Designing a minibinder against a helix-and-loop surface of UDP-glucose 4-epimerase

The site on this bacterial UDP-glucose 4-epimerase mixes nonpolar side chains and exposed backbone with charges of both signs. A binder must cover the nonpolar parts while finding partners for the polar groups it removes from water. All structures and changes in affinity described here are computed, and none has been measured.

Target sequence: MRIALTGGAGFIGSHVAEAYLRAGHEVLIVDNLSTGQRANVPEGAELVRMDVTDPGLVELFTERRIEVVNHHAAQVSVSVSVADPLRDARDNVLGSLNVYEAARRSGVRRIILASSGGTVYGEVTDGPATEESPVQPFSPYGAAKVAAEQYLLAYSRLYGIEAVVLRYTNVYGPRQNPVAEAGVVAIFASCLLRGQQPTVYGDGEQTRDYVYVEDVAEANVLALQPHARGIYNCCTGRETSVNALLRMLQELLGSVQPPRFAPLRPGEIRRSVCSYARIARELGWFPRTPLPEGLQRTVKAFRSLQCCS

Starting 73-residue minibinder: GLPRITEPYPMKADDGSIYIPEVTWEGEKVYELKVFHVIIPGPGRRKVKELTEEEISQAPEDIRRRAEEFRSQ

Here is the predicted structure of the unmutated complex.
């Protein structure tokens, strides 16, 4: 299929691009390179440097006869969304809407949206969040993702566009940016590789659901199946504390330096975990990569980059 | 409110078949176990079947044993 992948020069998007190419699809990456990197663009994918708010998207999708849009381009920082919520809404709400409108006007059949189970569900108090759980975002970033989901679902009902929403939990792996995206796996791995003392906020017993980026990329391939529709959590269903995560990384890297503890950051949730029951049942997706293996692959990639830099 | 649903780690049988348990909880007790058989025909393709109780009883022995372990919790 001919696929336009917005944000395909970014962390997750570049792995999705690679997975689409391996599956025999044609990939056109649309990226403004604000956080995306040309070096992440795989051989065989075409890059068009363009912002998703550009009115020229309709002409691009029409000229290239795009059949599927995969929308990963976003402002990705929760803290940026708090500091500048209007800018976040411009990029994440209006940008998504411009993509959907361009897709509609050019005759795109399917839209796959990257959303966030880590931010749309809020605090998990009982079992893992399911797609039937209420959305209770605590940030402008989370609210913008919910808005992008709702616009897409409305476009599906109004125009018959096939809509798939993938709600990722905490994605980790090679190419994660420890500065721009502030992912704790990337932060800890980079910190330990430099021989620096890691910082743990709060007591370190807060938990997240860490899903390996190549498993997330596979979910995007499986989202092309004709029966894929609606909202799917893409996650592991397993909770890992920050303390446990750090210990695993220290074992991999031979680090023995104890962490520095700092006060918990405002608004940080205690538990985030989702169920992948729906995506498994409907699409046959499951997380293939156990956390120890995924961390080993991530550290290996970070070590190779540091060596060659 | 909502039922608590968990997925134990996917179960790989000796023949390479993948079975995905889905456990629904009521308090600390297992209320329901579902088992899905996943077949991978090729890249980007999956076939998924929810197993009946009889089909679970006919599954490979390791899968049957693990299913019983989940139910007895």
């Amino acid at each position: 299929m001919r696929i336009a992948l917005t944000g395909g020069a970014g962390f997750i998007g570049s792995h999705v691009a690679e997975a689409y190419l391996r599956a025999g699809h044609e990939v056109l990456i649309v990226d403004n390179l604000s956080t995306g990197q040309r070096a992440n663009v795989p051989e065989g994918a075409e890059l068009v440097r363009m912002d998703v708010t550009d009115p020229g998207l309709v002409e691009l999708f029409t000229e290239r006869r795009i059949e599927v849009v995969n929308h990963h381009a976003a402002q990705v920082s929760v803290s940026v969304s708090v500091a500048d919520p209007l800018r976040d809404a411009r990029d994440n709400v209006l940008g998504s809407l411009n993509v959907y409108e361009a897709a509609r006007r050019s005759g795109v059949r399917r839209i796959i949206l990257a959303s966030s189970g880590g931010t749309v569900y809020g605090e998990v108090t009982d079992g893992p969040a399911t797609e039937e759980s209420p959305v209770q975002p605590f940030s402008p970033y989370g609210a913008a993702k919910v808005a992008a989901e709702q616009y897409l679902l409305a476009y599906s009902r109004l125009y018959g566009i096939e809509a798939v929403v993938l709600r990722y939990t905490n994605v980790y792996g090679p190419r994660q940016n420890p500065v721009a995206e502030a992912g704790v796996v990337a932060i800890f791995a980079s910190c330990l590789l430099r021989g620096q003392q890691p910082t743990v906020y709060g007591d370190g017993e807060q938990t997240r659901d860490y899903v390996y980026v190549e498993d997330v990329a596979e979910a995007n391939v499986l989202a092309l199946q004709p029966h894929a529709r609606g909202i799917y959590n893409c996650c592991t269903g397993r909770e890992t504390s920050v303390n446990a995560l750090l210990r695993m990384l220290q074992e991999l890297l031979g680090s023995v330096q104890p962490p520095r503890f700092a006060p918990l950051r405002p608004g940080e949730i205690r538990r985030s975990v989702c169920s992948y029951a729906r995506i498994a049942r409907e699409l046959g997706w499951f997380p293939r990569t156990p956390l120890p293996e995924g961390l080993q692959r991530t550290v290996k990639a970070f070590r190779s980059l540091q060596c060659c830099s | 409110g909502l039922p608590r649903i968990t997925e134990p780690y996917p179960m790989k049988a000796d023949d390479g078949s993948i079975y995905i348990p889905e456990v629904t909880w009521e308090g600390e007790k297992v209320y329901e176990l579902k088992v899905f058989h996943v077949i991978i025909p090729g890249p980007g393709r999956r076939k998924v079947k929810e197993l009946t109780e009889e089909e679970i009883s006919q599954a490979p022995e390791d899968i049957r044993r693990r299913a019983e372990e989940f139910r007895s919790q």

The starting binder meets the target mainly through four strands. Binder P10, I18 and I20 gather around target F286, while binder E22, F36 and V48 surround target R281, and binder R46 reaches target E218. Each step edits the binder and is compared with the parent, the best design up to that point.

1. E7Q increases predicted affinity. In the first strand, binder E7 hydrogen-bonds to target S275 and to the backbone of Y276 and A277. Glutamine keeps the bonds to S275 and Y276 and still rests against Y276 and A277, but loses the bond to A277. No new contact explains the gain, although a neutral amide may be cheaper to shield from water than a carboxylate. E7Q is carried forward.

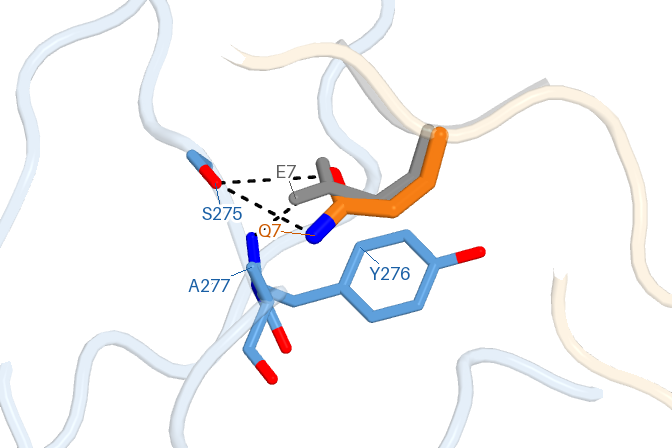
E7Q beside target S275, Y276 and A277, with the old side chain gray, the new one orange and target residues blue. Dashes in these pictures mark polar contacts in a single prediction; the text counts only contacts that most of the models share.

2. V38I leaves predicted affinity essentially unchanged. In the third strand, either side chain lies against target G284, where the lack of a side chain exposes the backbone. The extra carbon finds no new partner, and binder I20 loses contact with target A280. The parent is retained.

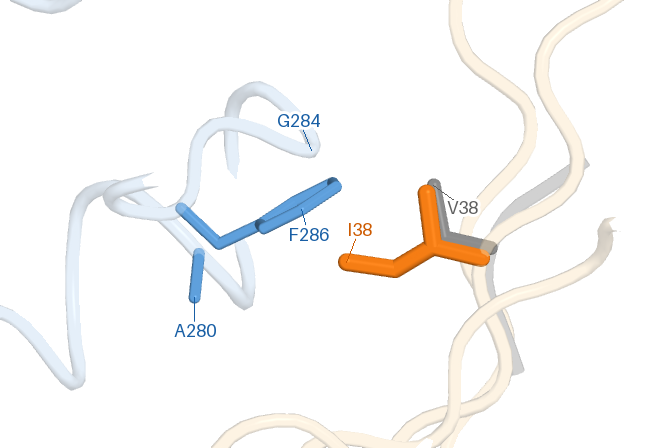
V38I with target A280, G284 and F286.

3. With P21F/V38I, predicted affinity increases. Binder I38 again covers target G284, and position 21, in the second strand, has no consistent target contact as proline or phenylalanine. The binder shifts, however, bringing its P8 against target Y276 and A277. Binder R4 and T6 leave target G127 and P128, respectively, and binder Q7 loses its bond to target S275. Because V38I alone is neutral, the gain appears to need P21F, perhaps through an indirect effect on how the strands sit. Both edits enter the parent.

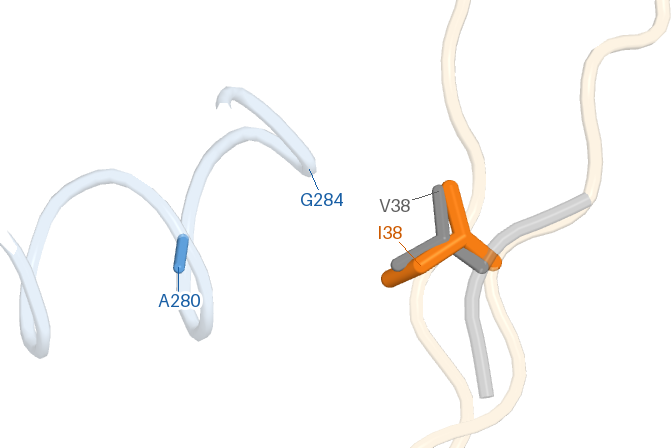
V38I with target A280 and G284.

4. T6Y/Q7V/P8V/R46Y sharply decreases predicted affinity. No reliable binding pose emerges, so only the parent's contacts offer clues. There, binder T6 and Q7 merely graze the target, while P8 sits against target Y276 and A277. Binder R46, in the fourth strand, forms a salt bridge with target E218, lies along L222 and G284, and makes hydrogen bonds involving backbone at Q225 and G284. Tyrosine cannot supply that salt bridge, a plausible but unisolated cause. The variant is discarded.

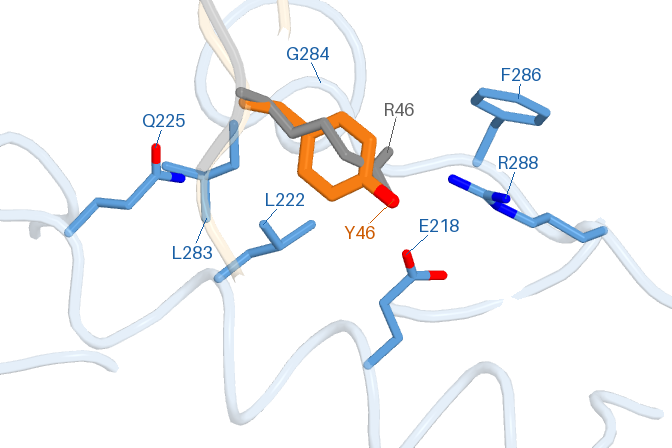
R46Y laid onto the parent's pose, near target E218, L222, Q225 and G284.

5. P8Q/P10D/I18L/R46Y also produces a large decrease in predicted affinity, and the binder cannot be placed with confidence. Besides replacing binder P8 and R46, it changes P10 and I18, which both touch target F286 in the parent. Leucine remains nonpolar, but aspartate would put a charge beside the aromatic ring. Any of these changes could contribute, and none is kept.

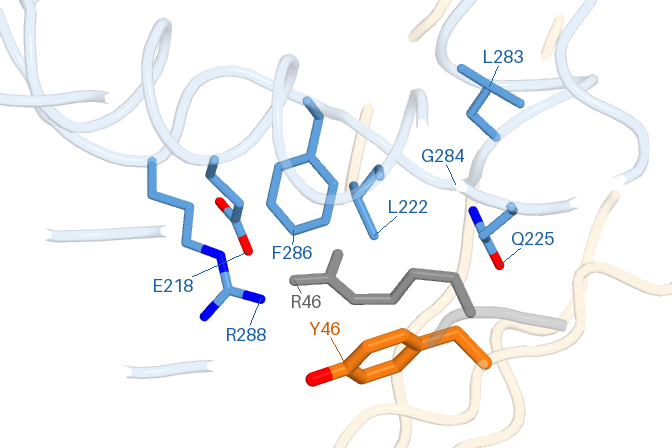
R46Y laid onto the parent's pose, with target E218, L222, G284 and R288.

6. After I18T/F36Y, predicted affinity is about the same. Threonine, branched like isoleucine, maintains the contact with target F286. Tyrosine lies against target R281 as phenylalanine does, consistent with an aromatic ring suiting the long arginine side chain. Both positions seem to tolerate a hydroxyl group, at least together. The parent stays as it is.

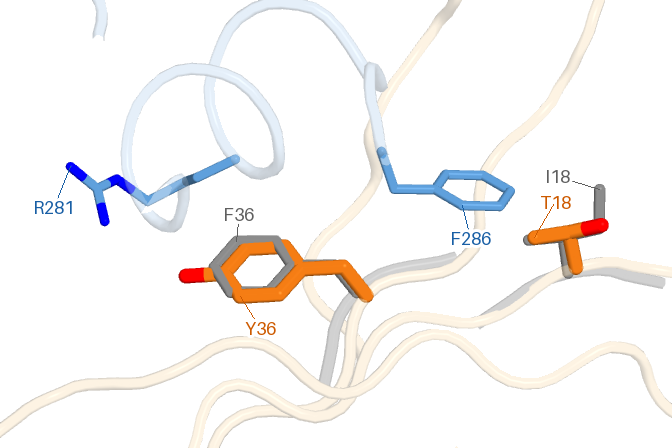
I18T and F36Y with target R281 and F286.

7. Predicted affinity decreases steeply with P8E/I20L, which yields no dependable model of the complex. In the parent, binder I20 spans target A280 and F286 from the second strand, and leucine changes its shape without changing its nonpolar character. Glutamate at binder position 8 is the more drastic edit, replacing a rigid ring with a flexible, charged group next to target Y276 and A277. This step cannot separate the two effects, and both edits are dropped.

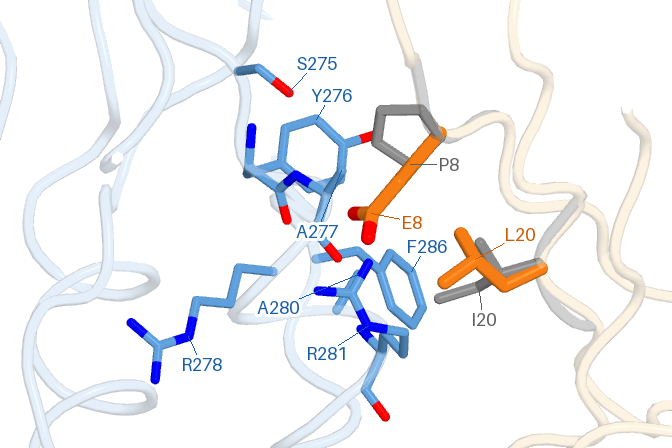
P8E and I20L laid onto the parent's pose, near target Y276, A277, A280 and F286.

8. P8D/P10L/F36M/G44P gives a large decrease in predicted affinity and leaves the binding mode unresolved. It removes the binder prolines that meet target Y276, A277 and F286, along with the aromatic ring beside target R281. It also stiffens a binder loop that only brushes target V221, L222 and Q225. Altered backbone geometry may matter as much as lost contacts. The parent is unchanged.

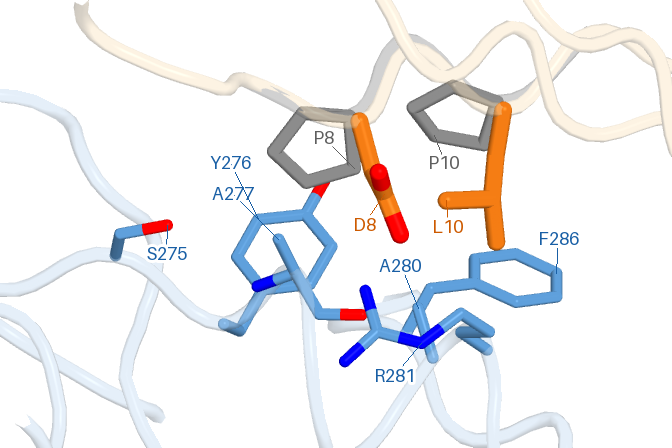
P8D and P10L laid onto the parent's pose, near target Y276, A277 and F286.

9. For P8V/I18K, predicted affinity decreases greatly. Binder V8 preserves the contacts with target Y276 and A277 and adds a backbone hydrogen bond to Y276. Binder K18 gives up the contact with target F286 and brings a positive charge close to target R288, while binder I38 moves from target G284 to F286. Repulsion and lost packing at position 18 are a reasonable explanation, though losing proline's rigidity may also be costly. Neither edit is retained.

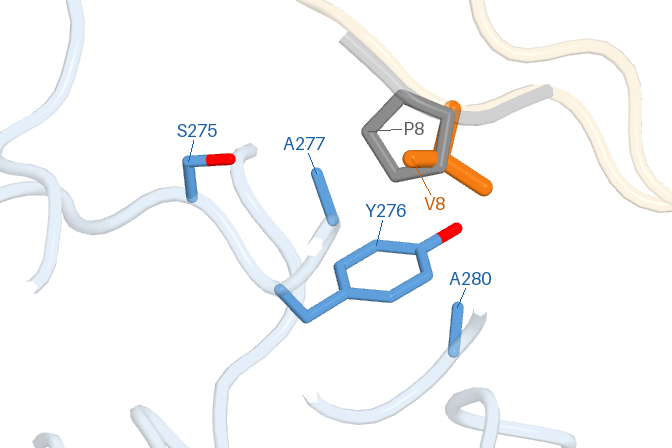
P8V with target S275, Y276, A277 and A280.

10. P8F/R46Q causes a marked decrease in predicted affinity, with no trustworthy pose. Phenylalanine is nonpolar but much bulkier than the proline beside target Y276 and A277. Glutamine can hydrogen-bond, but it is shorter than arginine and has no charge to pair with target E218. Either mismatch could be responsible, and the variant is set aside.

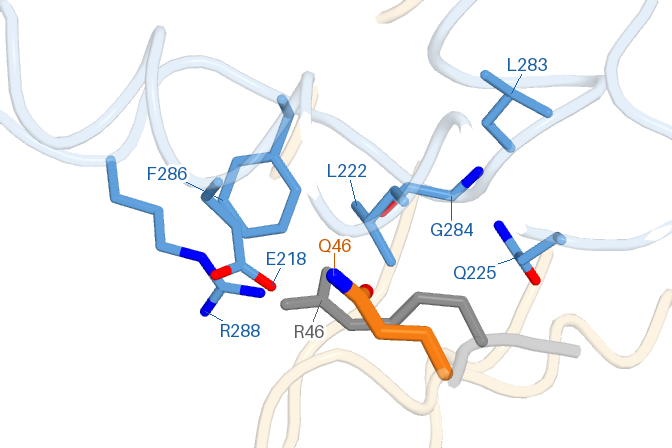
R46Q with target E218, L222, Q225 and G284.

11. I5H/I18L/E22R/I38A decreases predicted affinity by a wide margin, and the binder's position becomes uncertain. In the parent, binder I5 only skims target G127 and P128, I18 touches target F286, and I38 covers target G284, which alanine may be too short to reach. Binder E22, in the second strand, forms a salt bridge with target R281, so arginine would turn attraction into repulsion. That reversal is a likely contributor, though it is not tested alone. None of the edits is carried forward.

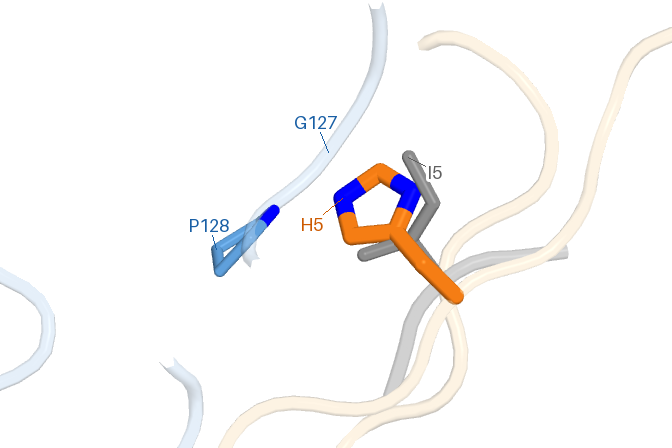
I5H laid onto the parent's pose, beside target G127 and P128.

12. A large decrease in predicted affinity follows I18V/I40M/G44A/R46Q. Binder V18 still touches target F286, and binder I38 now does too. Binder positions 40 and 44 remain peripheral, near target R288 and V221, respectively. The main change is at binder position 46, where glutamine keeps contact with target L222 but loses the E218 salt bridge and the bonds to Q225 and G284. Those losses probably outweigh any relief from moving a positive charge away from target R288. The parent is kept.

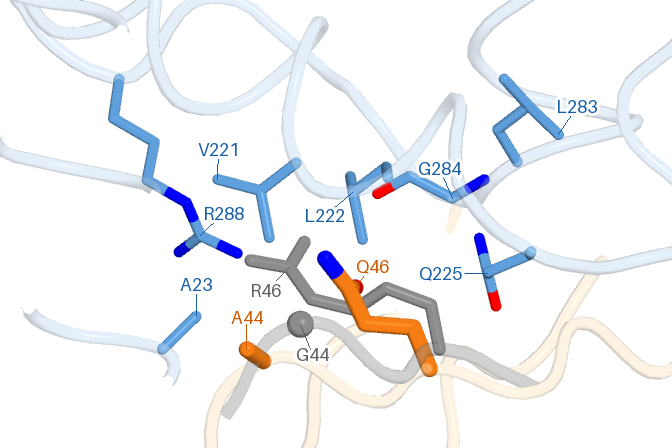
R46Q and G44A with target A23, V221, L222, Q225 and G284.

13. L2P/I20L/P41L/S72N increases predicted affinity. Binder positions 2, 41 and 72 make no lasting target contact before or after the edits. Binder L20 stays on target A280 but releases F286, which binder I38 now reaches in addition to G284. Binder P43, in the loop following position 41, gains contact with target A23. Better distribution of nonpolar contacts may explain the gain, but no single edit can be credited. Leucine is evidently acceptable at position 20 here, which casts more suspicion on P8E in step 7. This variant becomes the parent.

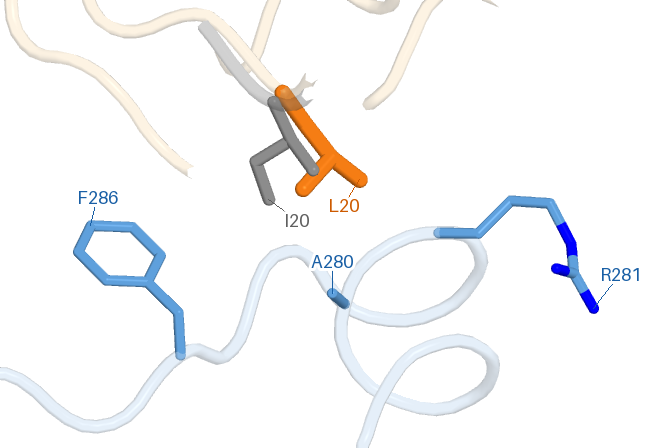
I20L with target A280, R281 and F286.

14. With L20V/E22K/F36W/I38V, predicted affinity decreases. The shorter valines each lose a contact, V20 with target A280 and V38 with target F286, and K22 abandons the salt bridge to target R281. Binder W36 covers both A280 and R281, and binder P8 gains a backbone hydrogen bond to target Y276. These additions apparently do not make up for the lost packing and charge pairing, and the edits are discarded.

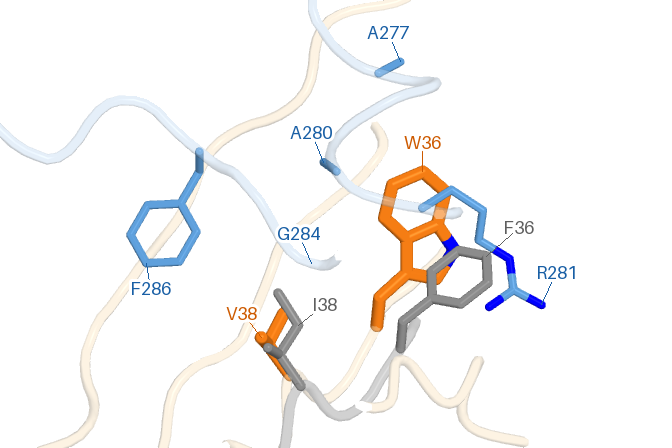
F36W and I38V with target A280, R281, G284 and F286.

15. R45S/R46S decreases predicted affinity. Binder position 45 makes only glancing contact with target L222 and Q225 as either residue. Binder S46 keeps the backbone hydrogen bond to Q225 and bonds to the backbone of target L283, but no longer engages E218, L222 or G284. Binder E22 gains some packing against target R281. The loss of arginine's reach and charge at position 46 is the likelier cause, and the parent stands.

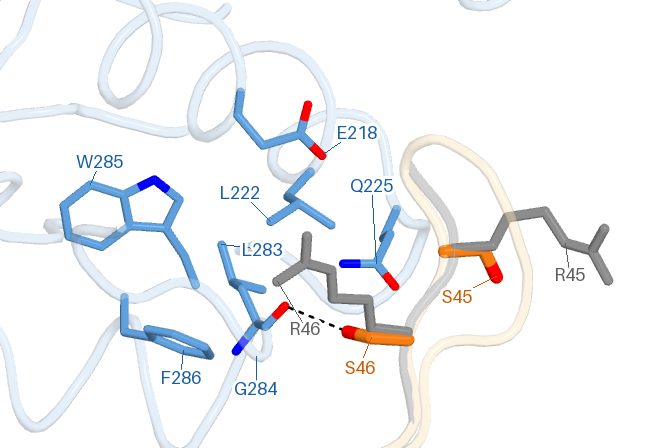
R46S and R45S with target E218, L222, Q225, L283 and G284.

16. Predicted affinity decreases sharply for Q7M/E22P/R45I/R46E, and no credible pose is found. Binder Q7 and R45 are marginal in the parent, near target P128 and L222, respectively. The other edits remove the partners of target R281 and E218. Proline may also distort the second strand, and glutamate at position 46 would face a like charge on E218. Their individual effects are unknown, and the variant is not kept.

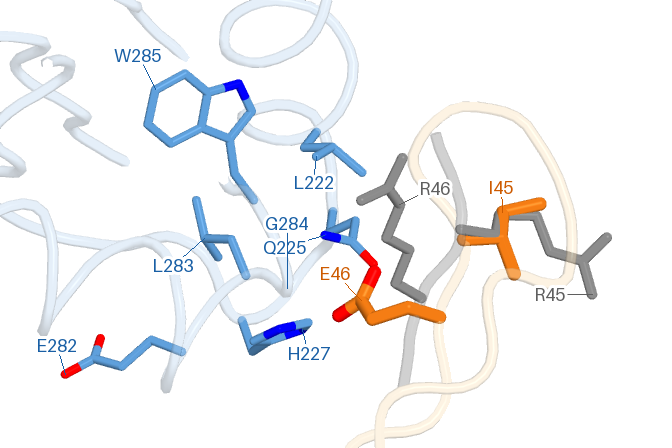
R46E and R45I laid onto the parent's pose, near target L222, Q225, L283 and G284.

The best design overall comes from step 13 and carries L2P/E7Q/I20L/P21F/V38I/P41L/S72N. Its interface is modelled with confidence, and its predicted affinity is much higher than that of the starting binder.

Final sequence: GPPRITQPYPMKADDGSIYLFEVTWEGEKVYELKVFHIIILGPGRRKVKELTEEEISQAPEDIRRRAEEFRNQ

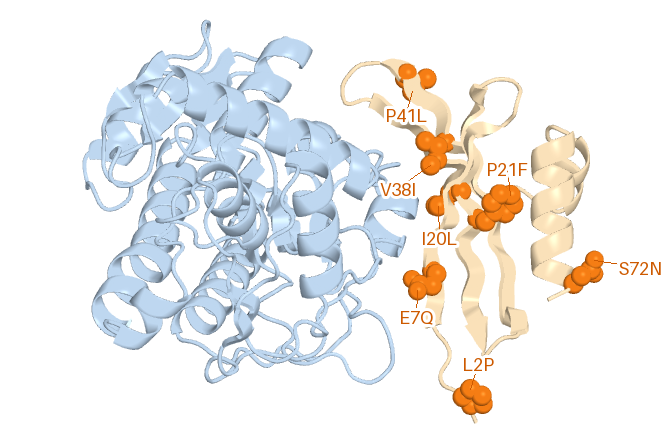
The whole final complex, with the target pale blue, the binder pale orange and side chains that differ from the start as orange spheres.

The predictions favor a nonpolar core supported by matched charges. Binder R46 supplies a long, positive side chain for target E218, L222 and G284, while binder E22 pairs with target R281, flanked by aromatic F36 and aliphatic V48. Binder P10, I18 and I38 cover target F286, with I38 also on G284. Binder L20 meets target A280, and binder I5 and P43 extend the edges to target G127 and A23. Proline is favored at binder position 8, against target Y276 and A277, and neutral glutamine is preferred to glutamate at position 7.

The predictions argue against replacing binder P8 or R46, placing a positive charge at positions 18 or 22, and shortening the side chains at 20 and 38 together. These cautions rest on combined edits, so they describe recurring or chemically plausible patterns rather than isolated effects.